Mutating a minibinder against a DUF4352 protein

The target is a DUF4352 domain-containing protein from Flavobacteriales.

Target sequence: MDYKFGVSIYAAIISTIVFFWRLYEFYLDRRGKLKISNSYITQLPIDSNQKIGNDVTFFVVTIINLSKNKRQIEIPRFKLDTKINGKEYFNFLDFNTTEKFPKALEPGDKFLYKVNSKAIDENFRKTGVSEIKTIIIDTYGKKYYSDWFKL

Starting binder sequence: SEEIKEKLKEFLKEHFPDGMLAVGIEEDEDGNKDVDIYSMNGVEEKFKELVEKEVPGFDLNDYDLISEAVNELKDEQ

The two are predicted to dock like this:
């Protein structure tokens, strides 16, 4: 009797520990673990028969899936520090690339989203925007934010 | 809706060969969207005028339709 009761208590303790371990993992998984950073990257056109052309500068959003699970992300959206015609959220639709959204990212995957800096200059800098923040939305509706980036 | 989308795809190919649109979006509390569309070279009031002429019936605030049209153009590349 006492031996079987002791085994039952031991099993209950183990089950409780496993339950809290699963809650902890679930909590970590739900916190959302995308690392988002913004930068300018200048590329030299080396591969096109070495014609020395002008440098091409891209505004680049780097997105890393730090989650334990696959994440699908929608097209990056940008919040402006200043409204343009009453709007502070912008994105780019580019139909000359094969890049499709939503984009699937496996755990640890790195994705670079590139926008020609001329598009940033013409649409944002020229109109008085001095800082932008990248917003990534996954297909569950969760939002992830970069720091403000000075244009 | 499908007819409008196909006309919109033809319009985008004809008038925006650079293949990029900047889109400003504002949502109200009810989920209604107010959408501005810009070309690569800045804000273009001409986009509104041209699309009203060439794609009659297209709702400029229908971001989902625009996004679908763009995705389909990517698939046709």
């Amino acid at each position: 009797m006492d031996y079987k009761f002791g085994v039952s208590i031991y099993a209950a303790i183990i089950s409780t520990i496993v339950f809290f371990w699963r809650l902890y993992e679930f909590y970590l998984d739900r916190r959302g673990k995308l690392k988002i950073s913004n930068s300018y990257i200048t590329q030299l056109p080396i591969d096109s028969n070495q014609k020395i052309g002008n440098d091409v500068t891209f505004f680049v959003v780097t997105i890393i899936n730090l989650s334990k699970n696959k994440r699908q992300i929608e097209i990056p959206r940008f919040k402006l520090d200043t409204k343009i015609n009453g709007k502070e959220y912008f994105n780019f639709l580019d139909f000359n690339t094969t890049e499709k959204f939503p984009k699937a990212l496996e755990p640890g995957d790195k994705f670079l989203y590139k926008v020609n800096s001329k598009a940033i200059d013409e649409n944002f800098r020229k109109t008085g925007v001095s800082e932008i923040k990248t917003i990534i939305i996954d297909t569950y509706g969760k939002k992830y934010y970069s720091d403000w980036f000075k244009l | 809706s499908e007819e409008i989308k196909e006309k919109l795809k033809e319009f985008l190919k004809e008038h925006f060969p650079d293949g990029m649109l900047a889109v400003g979006i504002e949502e109200d509390e009810d989920g209604n969207k107010d959408v501005d569309i810009y070309s690569m070279n800045g804000v273009e009031e001409k986009f509104k005028e041209l699309v009203e002429k060439e794609v009659p019936g297209f709702d400029l605030n229908d971001y989902d339709l625009i996004s679908e049209a763009v995705n389909e153009l990517k698939d046709e590349q």

All structures and binding effects described here come from computer predictions, not from measurements.

Q: The starting binder is the first reference. What follows from changing its L to N at position 21 (first strand), Y to F at position 38 (second strand) and N to G at position 41 (a loop)?

A: A large predicted loss. In the reference, L21 pairs its backbone with target L93, Y38 rests against target I84 and F90, and N41 only grazes target E122. The mutant cannot be placed reliably on the target. Asparagine is a poor strand former and may upset the pairing, but no mutation can be singled out.

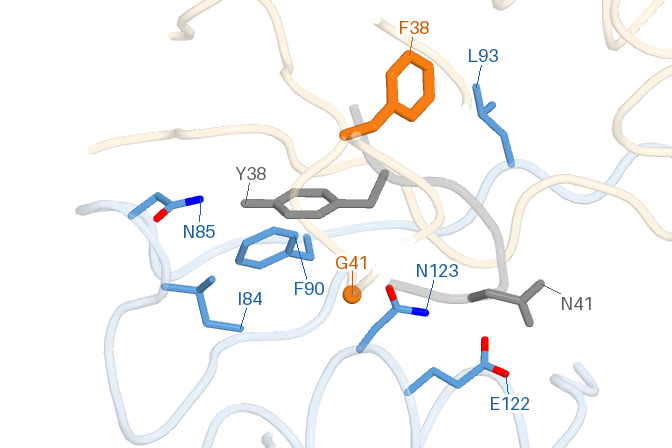
Y to F at position 38 and N to G at position 41 near target I84, F90 and E122, with old side chains gray, new ones orange and target residues blue. Dashes in these pictures mark polar contacts in a single prediction; the text goes by what most predictions agree on, which may be fewer bonds.

Q: Round 2 changes L to Y at position 21, V to A at position 23 and D to K at position 36, all in strands. What happens?

A: Predicted binding is much weaker, with no trustworthy model of the complex. Besides the pairing at position 21, the reference has V23 hydrogen-bonded through its backbone to target N91 and touching target L93, while D36 forms a salt bridge with target K87. Alanine offers less hydrophobic surface and lysine could repel K87, though these effects are not separated.

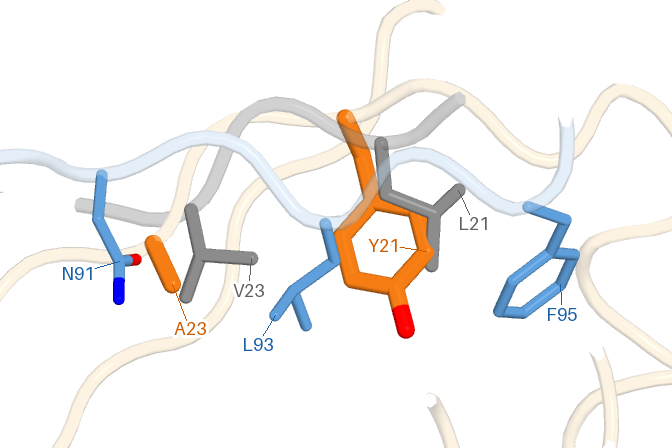
V to A at position 23 and L to Y at position 21, with target N91, L93 and F95.

Q: What does G to W at position 19, in the loop before the first strand, do?

A: It is predicted to be deleterious. G19 makes a backbone hydrogen bond with target F95, whereas the mutant has no dependable placement. The loop may need glycine's flexibility or lack room for a large ring.

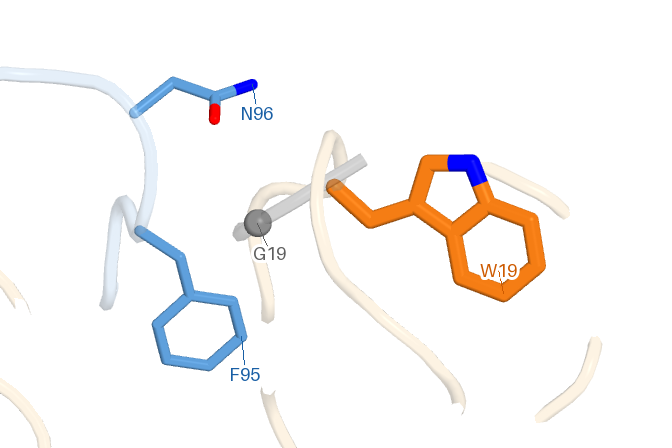
G to W at position 19, beside target F95 and N96.

Q: How does L to I at position 21 fare?

A: It brings a large predicted gain and becomes the reference. I21 keeps the backbone bond to target L93 and now also nestles against that residue. Elsewhere, binder E26 gains a hydrogen bond to the target E88 backbone, and binder V43 meets target I84 and N123. Beta-branched isoleucine favors strands, so it plausibly steadies the pairing.

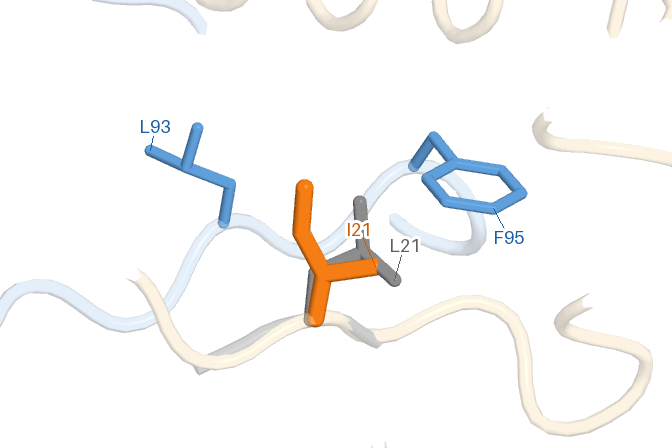
L to I at position 21, with target L93 and F95.

Q: Round 5 tries N to R at position 71, in the third helix. What is the effect?

A: The predicted effect is negative. N71 only brushes target F101, arginine finds no lasting partner, and binder K74 loses contact with target T97. These small shifts do not clearly explain the result.

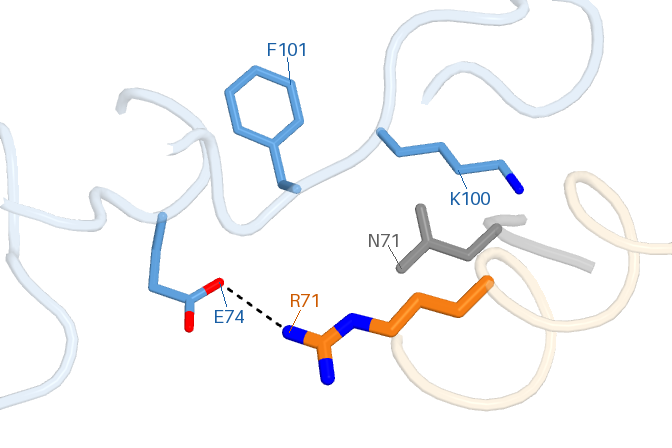
N to R at position 71, with target E74, K100 and F101.

Q: What comes of M to I at position 20 and G to A at position 24, in the first strand, with Q to Y at position 77, the C-terminus?

A: Predicted binding is weaker. I20 retains methionine's contacts with target F92 and D94, and A24 sits more firmly against target K87 and F90. Y77 still touches target N96 but loses glutamine's hydrogen bond to the target F95 backbone. Binder I21 shifts from target L93 to F95, and binder V43 leaves target I84 and N123. The lost contacts may outweigh the new ones.

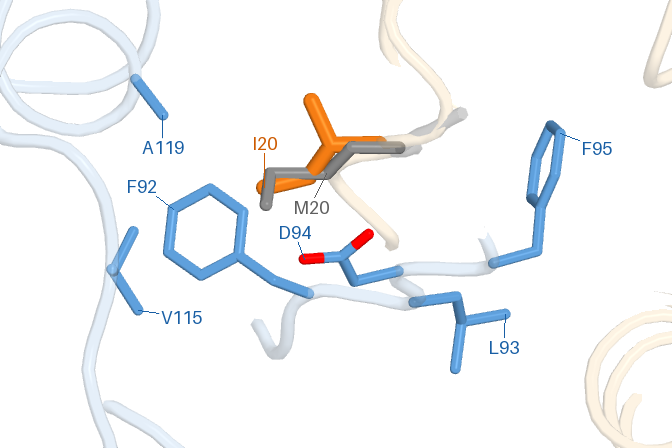
M to I at position 20, with target F92, D94 and their neighbors.

Q: Round 7 combines Y to W at position 38 with V to I at position 43 and K to Y at position 46, both in the following loop. How does it do?

A: The set is predicted to be very damaging. W38 touches target I84 and F90 but lacks tyrosine's hydrogen bond to target N85. V43 lies against target I84, N123 and T127, whereas I43 holds no contact, and Y46 loses a marginal one with target N85. The added bulk may displace the loop, but its source is unresolved.

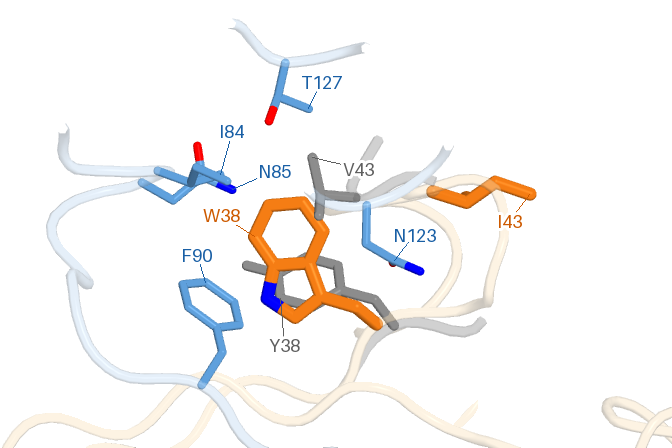
Y to W at position 38 and V to I at position 43, with target I84, N85, F90, N123 and T127.

Q: What about V to S at position 43 alone?

A: The predicted loss is large. Serine keeps none of valine's contacts with target I84, N123 and T127, and a new contact between binder Y63 and target L93 does not compensate. A small polar group seems unable to anchor the loop.

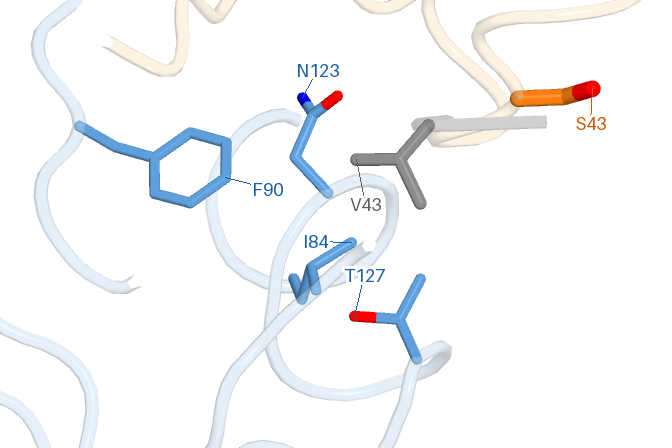
V to S at position 43, with target I84, F90, N123 and T127.

Q: Round 9 changes K to L at position 74, in the third helix. What results?

A: This is predicted to be deleterious. Leucine preserves the contacts with target F95 and T97 but cannot make lysine's hydrogen bond to the target E99 backbone. That bond probably matters, since predicted binding falls even as binder E26 gains a salt bridge with target K83.

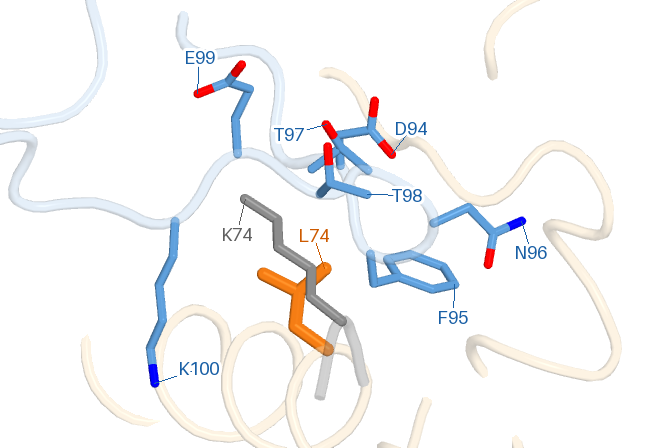
K to L at position 74, with target F95, T97 and E99.

Q: How does V to A at position 43 compare with the reference?

A: Its predicted effect is strongly negative. Alanine, like serine, loses the contacts with target I84, N123 and T127, so polarity alone is unlikely to be the problem. With isoleucine also losing them in round 7, albeit alongside other mutations, the site appears to suit valine's size and shape.

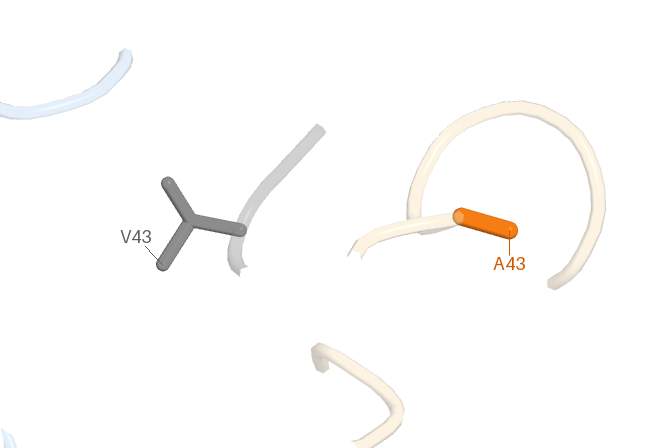
V to A at position 43, with the earlier binder overlaid on the new pose and no target residues drawn.

Q: What happens with L to Y at position 73, in the third helix?

A: Predicted binding is far weaker. Both residues touch target F95, but in the mutant binder I21 shifts from target L93 to F95 and binder V43 loses target I84 and N123. The larger ring may change how the whole binder sits.

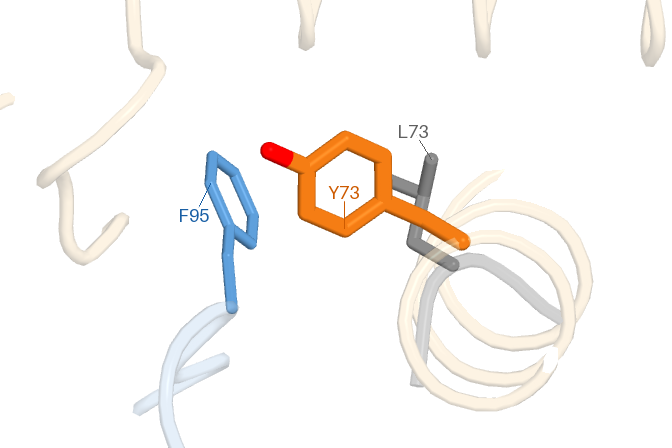
L to Y at position 73, beside target F95.

Q: Round 12 joins G to Y at position 19, I to N at position 25 (first strand) and K to V at position 74. What is the outcome?

A: A large predicted loss, with no reliable bound arrangement. In the reference, G19 and I25 pair their backbones with target F95 and Y89, and K74 bonds to the target E99 backbone. Rounds 3 and 9 cast suspicion on positions 19 and 74, and asparagine may weaken the strand, so all could contribute.

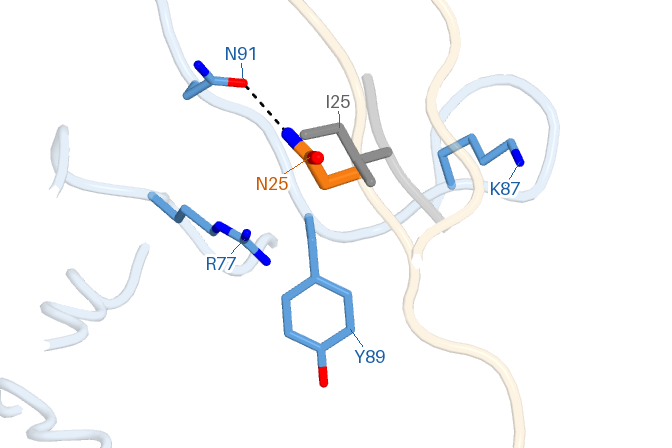
I to N at position 25, with target R77, K87, Y89 and N91.

Q: What does D to E at position 36 do?

A: It is predicted to be advantageous and is carried forward as the reference. The salt bridge with target K87 gives way to simple packing against it. Binder E26 gains a salt bridge with target K83, and the binder V43 backbone gains a hydrogen bond to target N85. The benefit may come from these indirect adjustments.

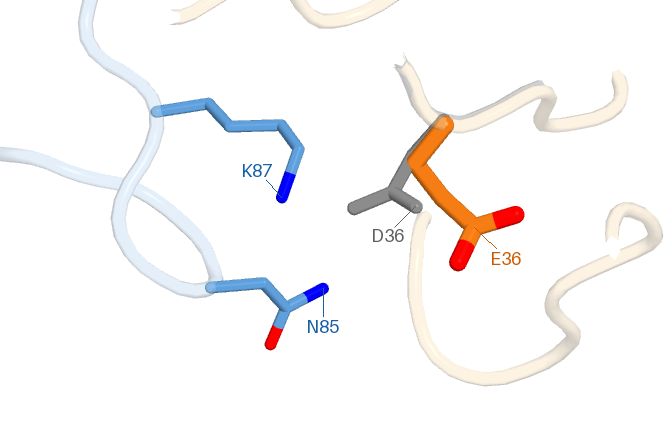
D to E at position 36, with target N85 and K87.

Q: Round 14 makes V to I at position 23, E to D at position 36 and L to V at position 60, in a loop. How does it fare?

A: Predicted binding is stronger, and this design becomes the reference. I23 keeps valine's contacts with target N91 and L93, D36 restores the salt bridge with target K87, and position 60 has no persistent target contact either way. Binder F16 and I21 settle against target F95, and binder M40 reaches target N116. Binder L12, M20 and I21 lose target F95, D94 and L93 side-chain contacts, respectively. Since D36 merely undoes round 13, the advance over round 4 lies with position 23, position 60 or both.

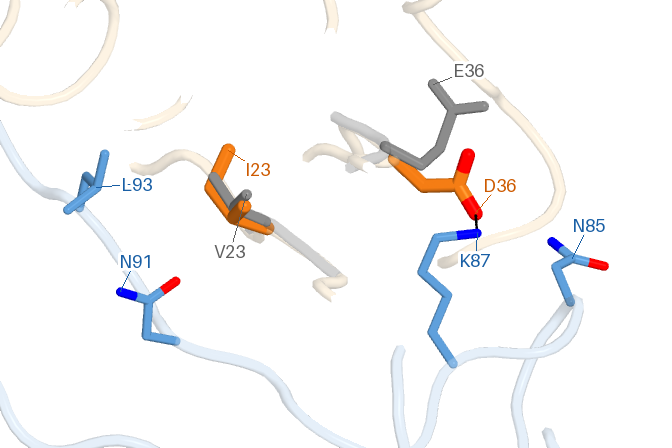
V to I at position 23 and E to D at position 36, with target N85, K87, N91 and L93.

Q: What is the effect of L to M at position 12, in the first helix?

A: It is predicted to be neutral, and the reference stands. Methionine lies against target F95, which leucine only skims. That ring already has several binder partners, so another may add little.

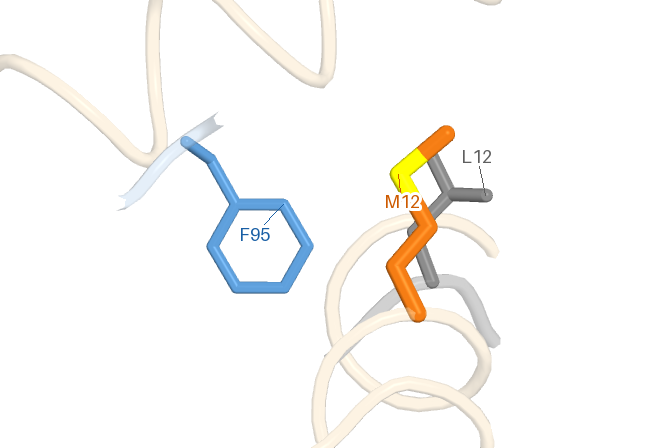
L to M at position 12, beside target F95.

Q: Round 16 takes I to V at position 23, plus M to L at position 40 and G to K at position 42 in the loop after the second strand. What follows?

A: The combination is predicted to be highly damaging. V23 keeps the same partners, but L40 touches only target A119, where methionine also reaches N116 and K118. K42 merely grazes target E122, and the binder S39 backbone loses its hydrogen bond to target N123. Earlier references carry V23, so the loop mutations are the likelier cause, though neither is tested alone.

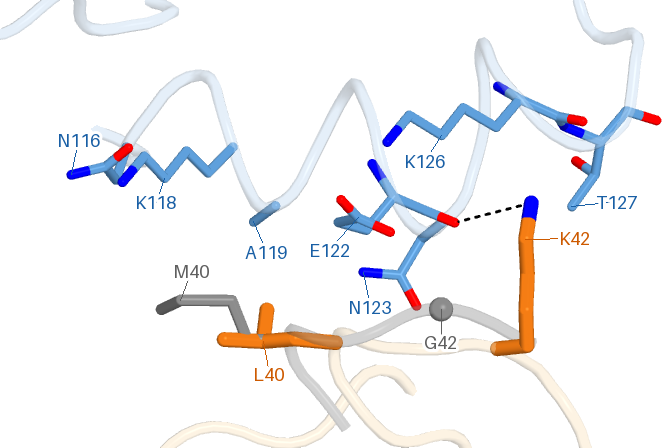
M to L at position 40 and G to K at position 42, with target N116, K118, A119, E122 and N123.

Q: How does F to Y at position 16, in the loop after the first helix, turn out?

A: The predicted loss is large. F16 rests against target F95, while tyrosine scarcely reaches it. Hydrogen bonds from binder E26 to the target E88 backbone and from binder Y38 to target N85 also vanish. The hydroxyl may be unwelcome in this hydrophobic cluster.

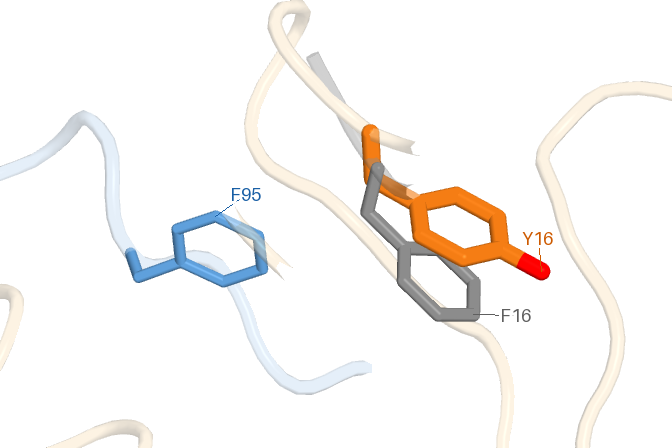
F to Y at position 16, beside target F95.

The best design overall comes from round 14, with a confidently modelled interface and much stronger predicted binding than the start. It carries L to I at position 21, V to I at position 23 and L to V at position 60.

Final binder sequence: SEEIKEKLKEFLKEHFPDGMIAIGIEEDEDGNKDVDIYSMNGVEEKFKELVEKEVPGFDVNDYDLISEAVNELKDEQ

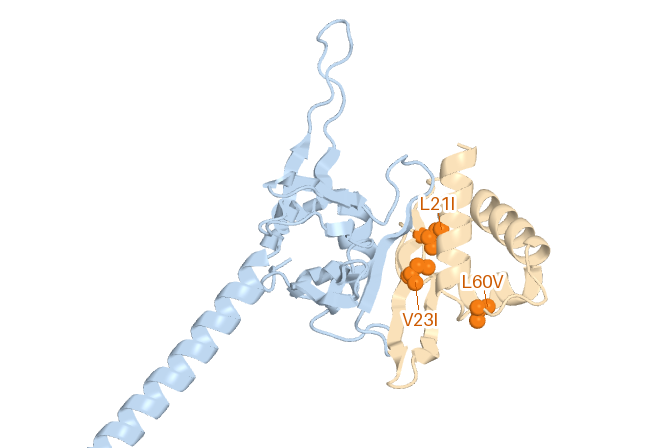
The final complex, with the target pale blue, the binder pale orange and side chains that differ from the start as orange spheres.

The predictions favor a binder that pairs its backbone with target Y89, N91, L93 and F95 through positions 25, 23, 21 and 19. They favor glycine at 19 and beta-branched hydrophobic residues at the other three, most clearly isoleucine at 21. Around target F95, they prefer phenylalanine at binder position 16 and leucine at 73, with lysine at 74 to bond to the target E99 backbone.

At the other end, the favored binder has valine at 43 against target I84, N123 and T127. It also keeps Y38 near target N85 and F90, flexible M40 along target N116 to A119, and an acidic residue at 36 facing target K87, although the evidence for 38 and 40 comes only from combined mutations. The predictions argue against bulky rings at 19, tyrosine at 16 or 73, arginine at 71, a smaller side chain at 43 and loss of the polar tip at 74.